Changing a minibinder against a DUF2255 family protein

Target, a DUF2255 family protein from a Chloroflexota bacterium: MKGMAKKSEDLLWKLAESDEVDIETRRDAKSPLHRTTIWIVPTEDGIYIRSYKGKKGRWYQEAIANPHVTIRVGRRKGAARAEPEHSPLVIRAVNAAYRKKYGERWPEETKEMFKRSILPTTLRLTPA

Starting binder, 90 residues: SLSAAVRERLEADGERYAEEERRELAERRARGESDDDVPVEDPVLAPLVGMSPEERRAYLRDNPEVYRELYRVFLEDNLGEEGLAYFRSQ

Co-folded model of the target and the binder:
Amino acid sequence: MKGMAKKSEDLLWKLAESDEVDIETRRDAKSPLHRTTIWIVPTEDGIYIRSYKGKKGRWYQEAIANPHVTIRVGRRKGAARAEPEHSPLVIRAVNAAYRKKYGERWPEETKEMFKRSILPTTLRLTPA
Amino acid sequence: SLSAAVRERLEADGERYAEEERRELAERRARGESDDDVPVEDPVLAPLVGMSPEERRAYLRDNPEVYRELYRVFLEDNLGEEGLAYFRSQ
Repeated sequence: MKGMAKKSEDLLWKLAESDEVDIETRRDAKSPLHRTTIWIVPTEDGIYIRSYKGKKGRWYQEAIANPHVTIRVGRRKGAARAEPEHSPLVIRAVNAAYRKKYGERWPEETKEMFKRSILPTTLRLTPA
Repeated sequence: SLSAAVRERLEADGERYAEEERRELAERRARGESDDDVPVEDPVLAPLVGMSPEERRAYLRDNPEVYRELYRVFLEDNLGEEGLAYFRSQ
């Protein structure tokens, strides 16, 4: 049990090293899969994603309805659960992680992730 | 544990932050800017915007990790590294 959870966790952390990942979402088992390219950031405590389109983003709405998602980088993939994160302390750490990972190369796009419409879409990814 | 004076000061700081944020948002609206486009400057304090003093007291009571962080900031602002060392010892 522990060994399998650790292996899945290691994969997800390695996928999160990529600048961009694809997230696969679907509203439920009977709905079409959608694949969306997104940013992804690690903190000390976890791996986080946000919807650049805020709560109107299709992948976000699907992930909220069905938290079982897949993260892909090329041919590699990892199953994950996406759960809302609302702790202001975690959100601050996630902001810092976005600045660290993307802030120098894409300063304007990074600042967009801190908008009032975007922060509430913060989801924590854990291995499935 | 926090003294009554420290708690009062932290609540007053929350009120001041909320007032400043409301004023800034009003100025942006007067320029035709959407609230949704405003970056959040302090996500630890941002939930306090729009709360009454009573709501903020309840919020901080129900969110002790936020209260602890505001206490850390208060100690650092007033006592520097000695305040941080004291905070860490708690």

The target site has a helical part, including P88, L89, I91 and R92, and a stretch from K111 to L119 that runs from helix into loop and is rich in positive charge. The binder's second and fourth helices meet the helical part, while the loop after its first helix lies along the charged stretch. All structures and binding effects here come from computation, and none is a laboratory measurement.

Each mutant is made from the baseline, the best binder so far, and compared with it.

1. Problem: We change V to N at position 40 and V to E at 66. Loop residue V40 pairs its backbone with target F114 and rests against target R116 and L119; V66, in helix 4, touches target P88. Is this a gain or a loss for binding? Solution: A predicted loss, so the baseline stays. The mutant has no reliable placement on the target. Both changes put polar groups at greasy contacts, and either could be responsible.

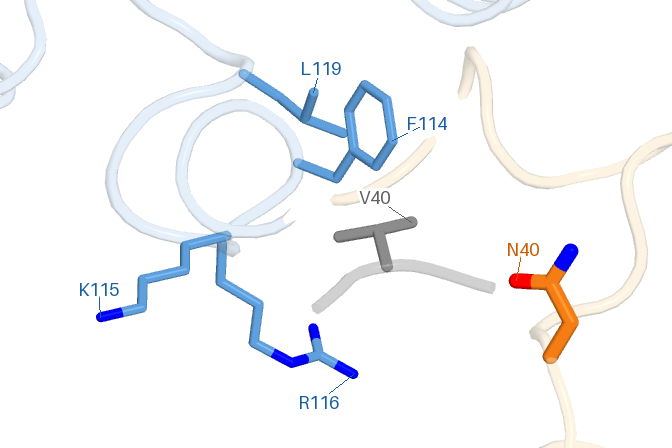
V to N at 40, laid onto the baseline's pose near target F114, K115, R116 and L119, with the old side chain gray, the new one orange and target residues blue. The close-ups each come from a single predicted structure, whose polar contacts are dashed; some don't hold up in repeat predictions, and the text doesn't count them.

2. Problem: Loop residue P39 leans on target K111. Does changing P to I at position 39 make the binder less effective? Solution: No, it is predicted to be more effective, and becomes the baseline. I39 touches both K111 and K115 of the target. Lysine has a hydrocarbon stem beneath its charged tip, and isoleucine probably covers these stems better than proline does.

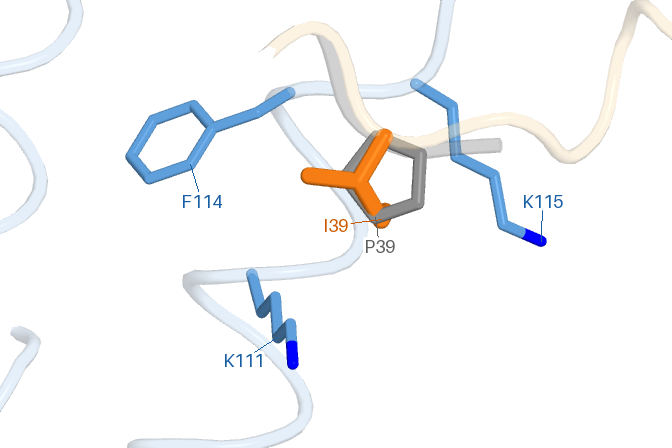
P to I at 39, with target K111, F114 and K115.

3. Problem: We change E to R at position 24, D to E at 36, P to V at 47 and V to S at 73. Loop residue D36 touches and hydrogen-bonds to target S117, P47 in helix 2 grazes target P88, and the other two make no lasting contact. Stronger binder, weaker binder or no change? Solution: Stronger, by prediction, and all four changes carry forward. E36 keeps the S117 bonds, R24 and S73 stay free, and V47 settles against P88 as binder V66 lets go of it. The firmer contact at 47 may help, but no change is tested alone.

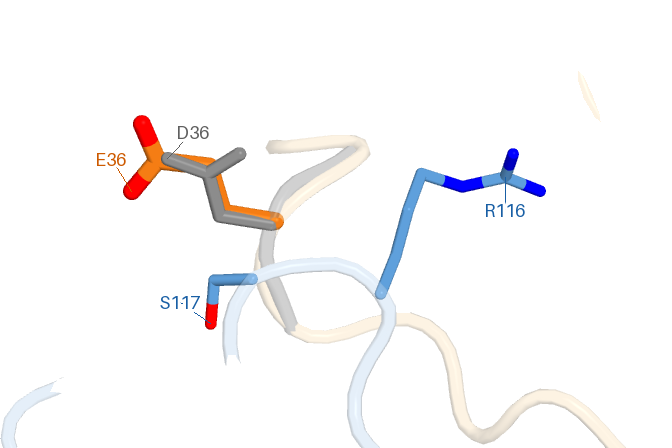
D to E at 36, with target R116 and S117.

4. Problem: L10, in helix 1, has no regular contact with the target. After changing L to F at position 10, how well does the binder bind? Solution: Predicted binding is about as before, so the baseline stays. F10 does not engage the target either, which probably explains the indifference.

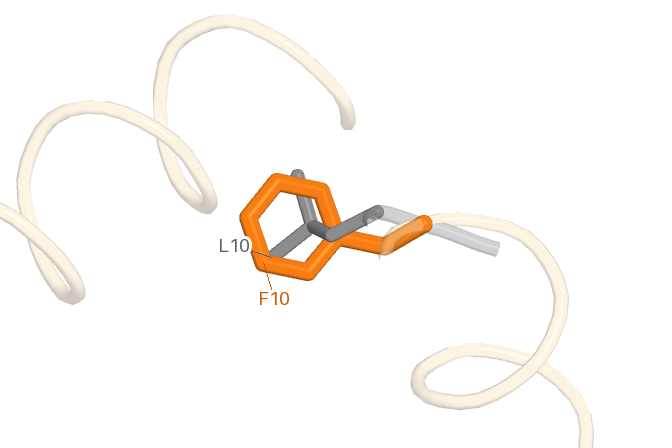
L to F at 10, with no target residue near enough to draw.

5. Problem: In helix 4 we change E to L at position 76, D to E at 77 and L to F at 79. None of the old residues holds the target. Should we worry about binding? Solution: No, the prediction leaves it about the same, and the baseline is kept. The new residues also stay clear of the target, so their added greasy surface apparently finds no partner there.

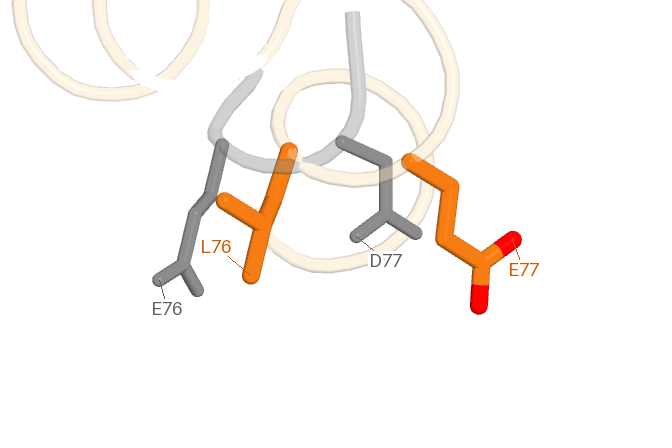
E to L at 76 and D to E at 77, with no target residue within drawing range.

6. Problem: We change D to Y at position 35, E to Q at 36 and P to F at 43. In the loop, D35 brushes target R116 and E36 bonds to target S117; P43, in helix 2, nestles against target I91 and R92. Is the binder likely to be stickier? Solution: No, it is predicted to be far less sticky, and we discard it. No dependable bound arrangement emerges. Losing two acids beside a positive patch could hurt, as could a bulky ring in proline's place.

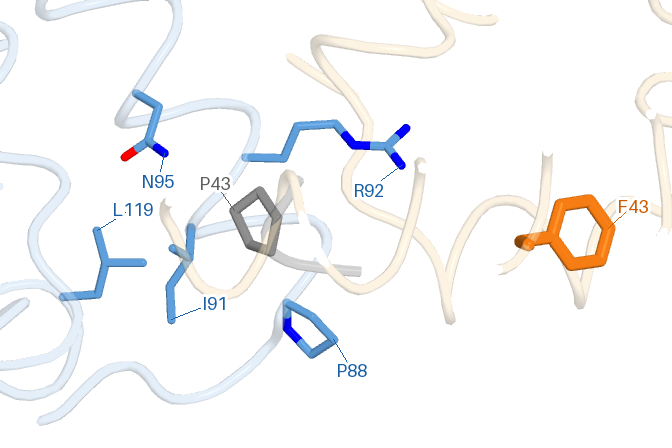
P to F at 43, overlaid on the baseline's pose with target P88, I91, R92, N95 and L119.

7. Problem: We change E to D at position 36, V to D at 38, V to T at 40 and V to A at 44. E36, V38 and V40 pair their backbones with target S117, R116 and F114 respectively, and V44 in helix 2 sits against target P88, L89 and R92. Gain or loss? Solution: A large predicted loss, and the baseline stands. The mutant's position on the target is uncertain. Earlier baselines tolerate D36, so suspicion falls on the three lost valines, whose replacements offer less nonpolar surface.

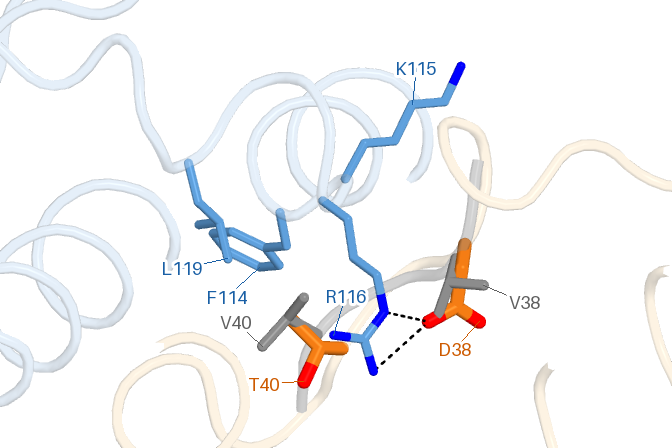
V to T at 40 and V to D at 38, with target F114, K115, R116 and L119.

8. Problem: We change S to E at position 3, V to A at 44 and R to E at 57. Of the old residues only V44 holds the target, at P88, L89 and R92. Does this make the binder less effective? Solution: Yes, it is predicted to be less effective, and is dropped. A44 only skims those target residues, while E3 and E57 remain out of contact. Alanine is probably too short to fill the space, although the distant charges could contribute.

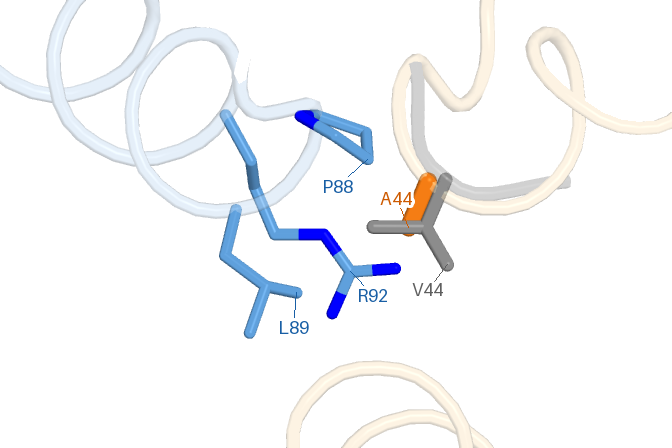
V to A at 44, with target P88, L89 and R92.

9. Problem: We change D to E at position 37, I to M at 39 and V to M at 47. Loop residue D37 forms a salt bridge with target K115, I39 lies on target K111 and K115, and V47 touches target P88. Stronger, weaker or unchanged? Solution: Much weaker in the prediction, so the baseline stays. The methionines keep the old partners. E37 keeps the bridge and leans on K115, but also nears the negative target E112, and binder V44 loses target L89. Charge repulsion and a disturbed fit are both plausible causes.

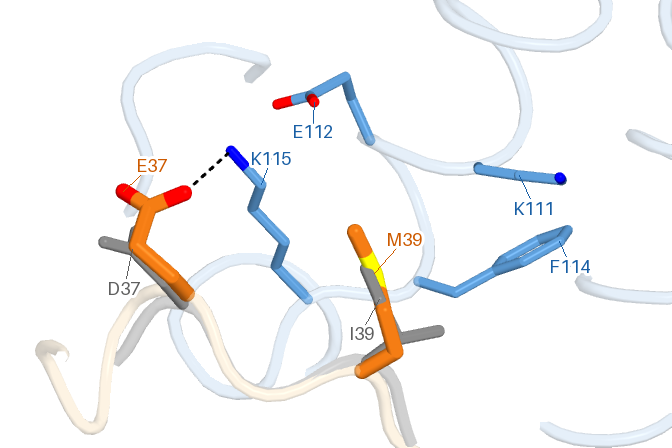
I to M at 39 and D to E at 37, with target K111, E112, F114 and K115.

10. Problem: In helix 1 we change D to S at position 13 and R to E at 22. Neither old residue maintains contact with the target. How well does the mutant bind? Solution: Better than before, by prediction, and it becomes the baseline. S13 and E22 make no contact either, yet binder V38 now rests on target R116 and binder V66 regains target P88. The effect seems indirect, and the contacts do not show how it arises.

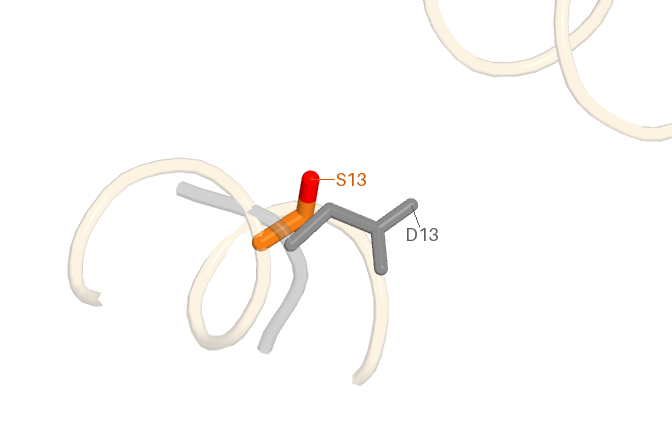
D to S at 13, with no target residue close enough to show.

11. Problem: V47 touches target P88. Might changing V to I at position 47 wreck binding? Solution: No, predicted binding is about the same, and we keep V47. I47 has no persistent hold on the target, which suggests that this contact with P88 is dispensable.

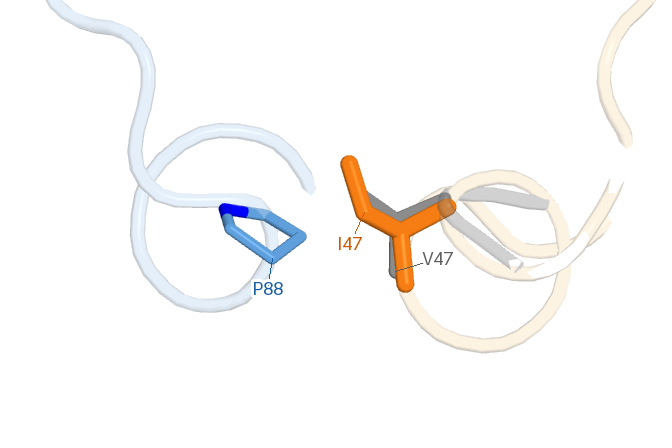
V to I at 47, with target P88.

12. Problem: We change L to I at position 25, E to M at 36, I to L at 39 and V to L at 66. On the target, L25 from helix 1 meets R116, E36 bonds to S117, I39 covers K111 and K115, and V66 touches P88. Is the result likely to be stickier? Solution: No, far less sticky by prediction, and it is set aside. No trustworthy complex forms in the model. Three changes reshape greasy contacts and one removes an acid, and their effects cannot be separated.

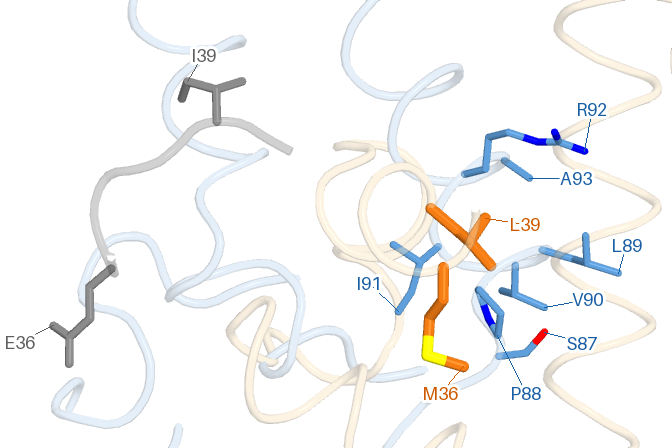
E to M at 36 and I to L at 39, in the mutant laid onto the baseline's pose, with target residues S87 to A93 drawn.

13. Problem: E36 lies against target S117 and hydrogen-bonds to it through the backbone. Is changing E to I at position 36, alone, a gain or a loss? Solution: A large predicted loss, so E36 stays. The mutant finds no convincing placement. Backbone bonds evidently do not make the side chain irrelevant: branched isoleucine may distort the loop, or the charge shared by D and E may be needed near target K115 and R116.

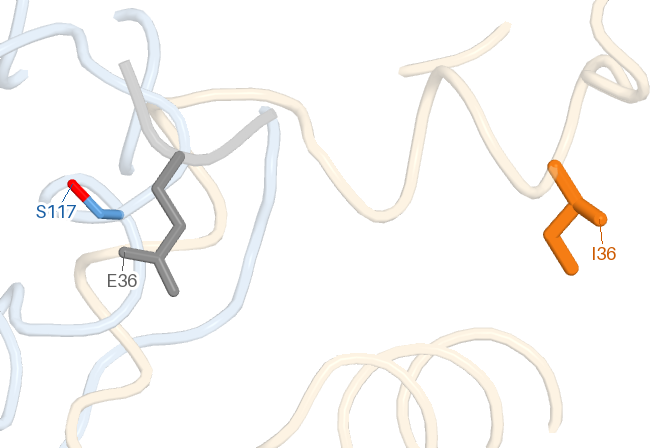
E to I at 36, superimposed on the baseline's pose beside target S117.

14. Problem: We change V to Y at position 6 and L to F at 10, both in helix 1, and E to N at 41 in the loop. None of the old residues has a stable target contact. Is the binder less effective? Solution: No, it is predicted to be more effective, and all three changes enter the baseline. Y6 and F10 stay off the target, N41 brushes target R99, and binder D42 gains a salt bridge with target R92. That bridge may explain the gain. F10 alone is neutral in mutant 4, which hints at the other two changes without settling the credit.

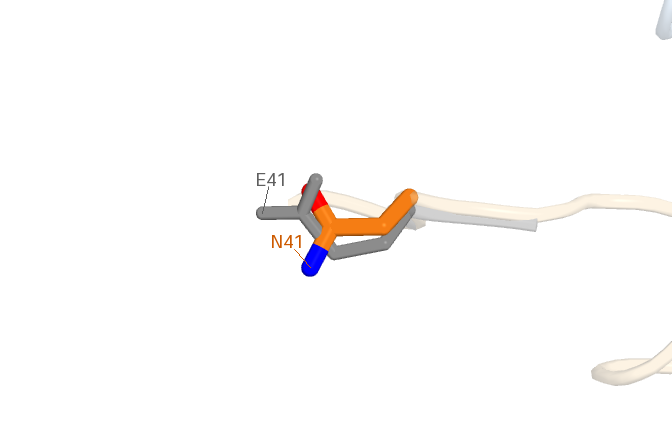
E to N at 41, with no target residue near enough to appear.

15. Problem: We change E to Q at position 36, V to F at 47 and E to V at 65. E36 bonds to target S117, V47 touches target P88, and E65 in helix 4 rests on target L89. Stronger, weaker or unchanged? Solution: Far weaker, by prediction, and the baseline holds. The binding geometry is unresolved. As in mutant 6, Q36 keeps glutamate's shape without its charge, though crowding by F47 or the loss of E65 could also matter.

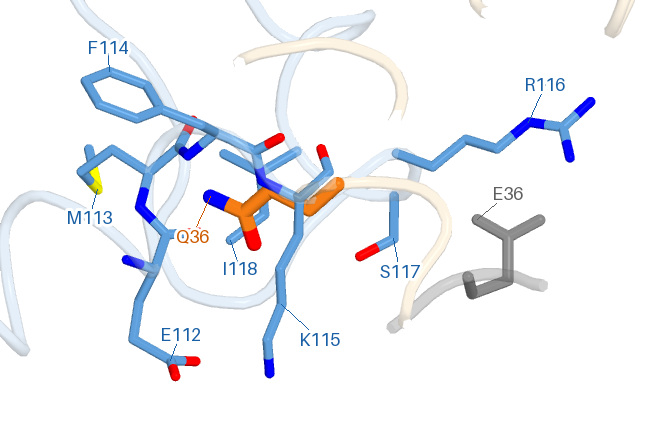
E to Q at 36, placed on the baseline's pose with target residues E112 to I118.

16. Problem: We change E to Y at position 36, D to K at 37, I to D at 39 and P to D at 43. On the target, E36 bonds to S117, D37 bridges to K115, I39 covers K111 and K115, and P43 meets I91 and R92. How well does this mutant bind? Solution: Far less well, the prediction says, and it is not kept. It cannot be placed with confidence. K37 would face a like charge and the new aspartates replace nonpolar contacts, so several causes are possible besides the lost acid at 36.

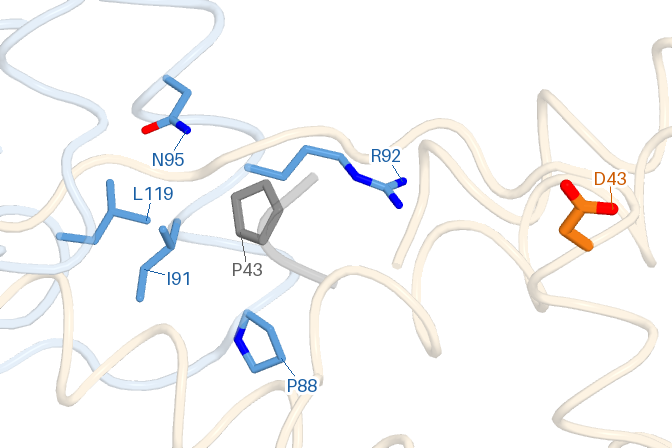
P to D at 43, mapped onto the baseline's pose with target P88, I91, R92, N95 and L119.

17. Problem: In the current baseline, loop residue D35 forms a salt bridge with target R116. Should changing D to S at position 35 worry us? Solution: Yes, binding is predicted to worsen greatly, so D35 stays. S35 makes a hydrogen bond to R116 involving the backbone, but the bridge is gone. A neutral bond seems a poor substitute for the charge pair.

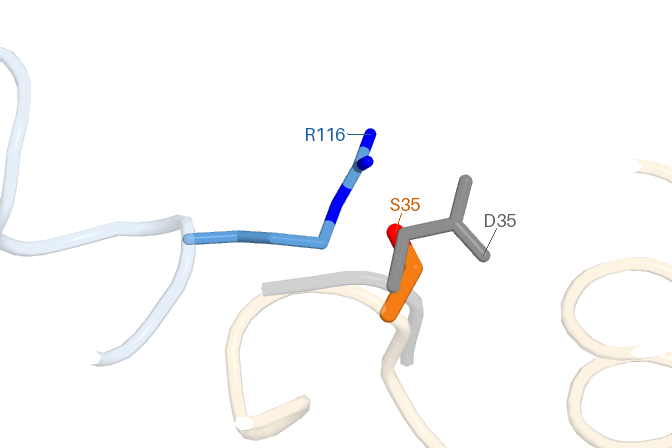
D to S at 35, with target R116.

The best design is mutant 14, which includes the changes from mutants 2, 3 and 10. It is predicted to bind far better than the starting binder, with a confidently modelled interface.

Its sequence: SLSAAYRERFEASGERYAEEEERRLAERRARGESDEDVIVNDPVLAVLVGMSPEERRAYLRDNPEVYRELYRSFLEDNLGEEGLAYFRSQ

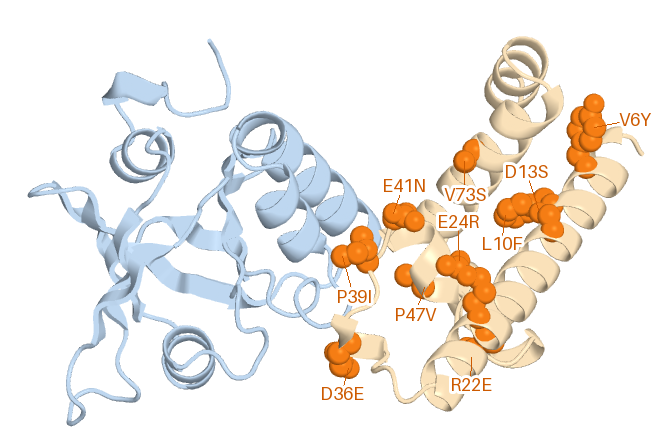
The final complex, with the target pale blue, the binder pale orange and side chains that differ from the start as orange spheres.

What does this target want? The predictions favor an acidic binder loop along its positive stretch, with D35 facing target R116, an acid at 36 beside S117, and the short D37 facing K115. Binder V38 and V40 pair backbones with target R116 and F114, and isoleucine at 39 covers the target's lysine stems. At the helical part, the favored design sets compact nonpolar P43, V44, V47 and V66 against target P88, L89, I91 and R92, with E65 on L89 and D42 and E69 bridging to R92. Position 47 accepts valine or isoleucine.

The predictions most clearly argue against serine at 35 and isoleucine at 36, each tested alone. Evidence from combined changes also discourages other uncharged residues at 36, a longer acid or a positive charge at 37, polar residues at 38 to 40, replacing P43, shrinking V44 and putting bulky residues at 47.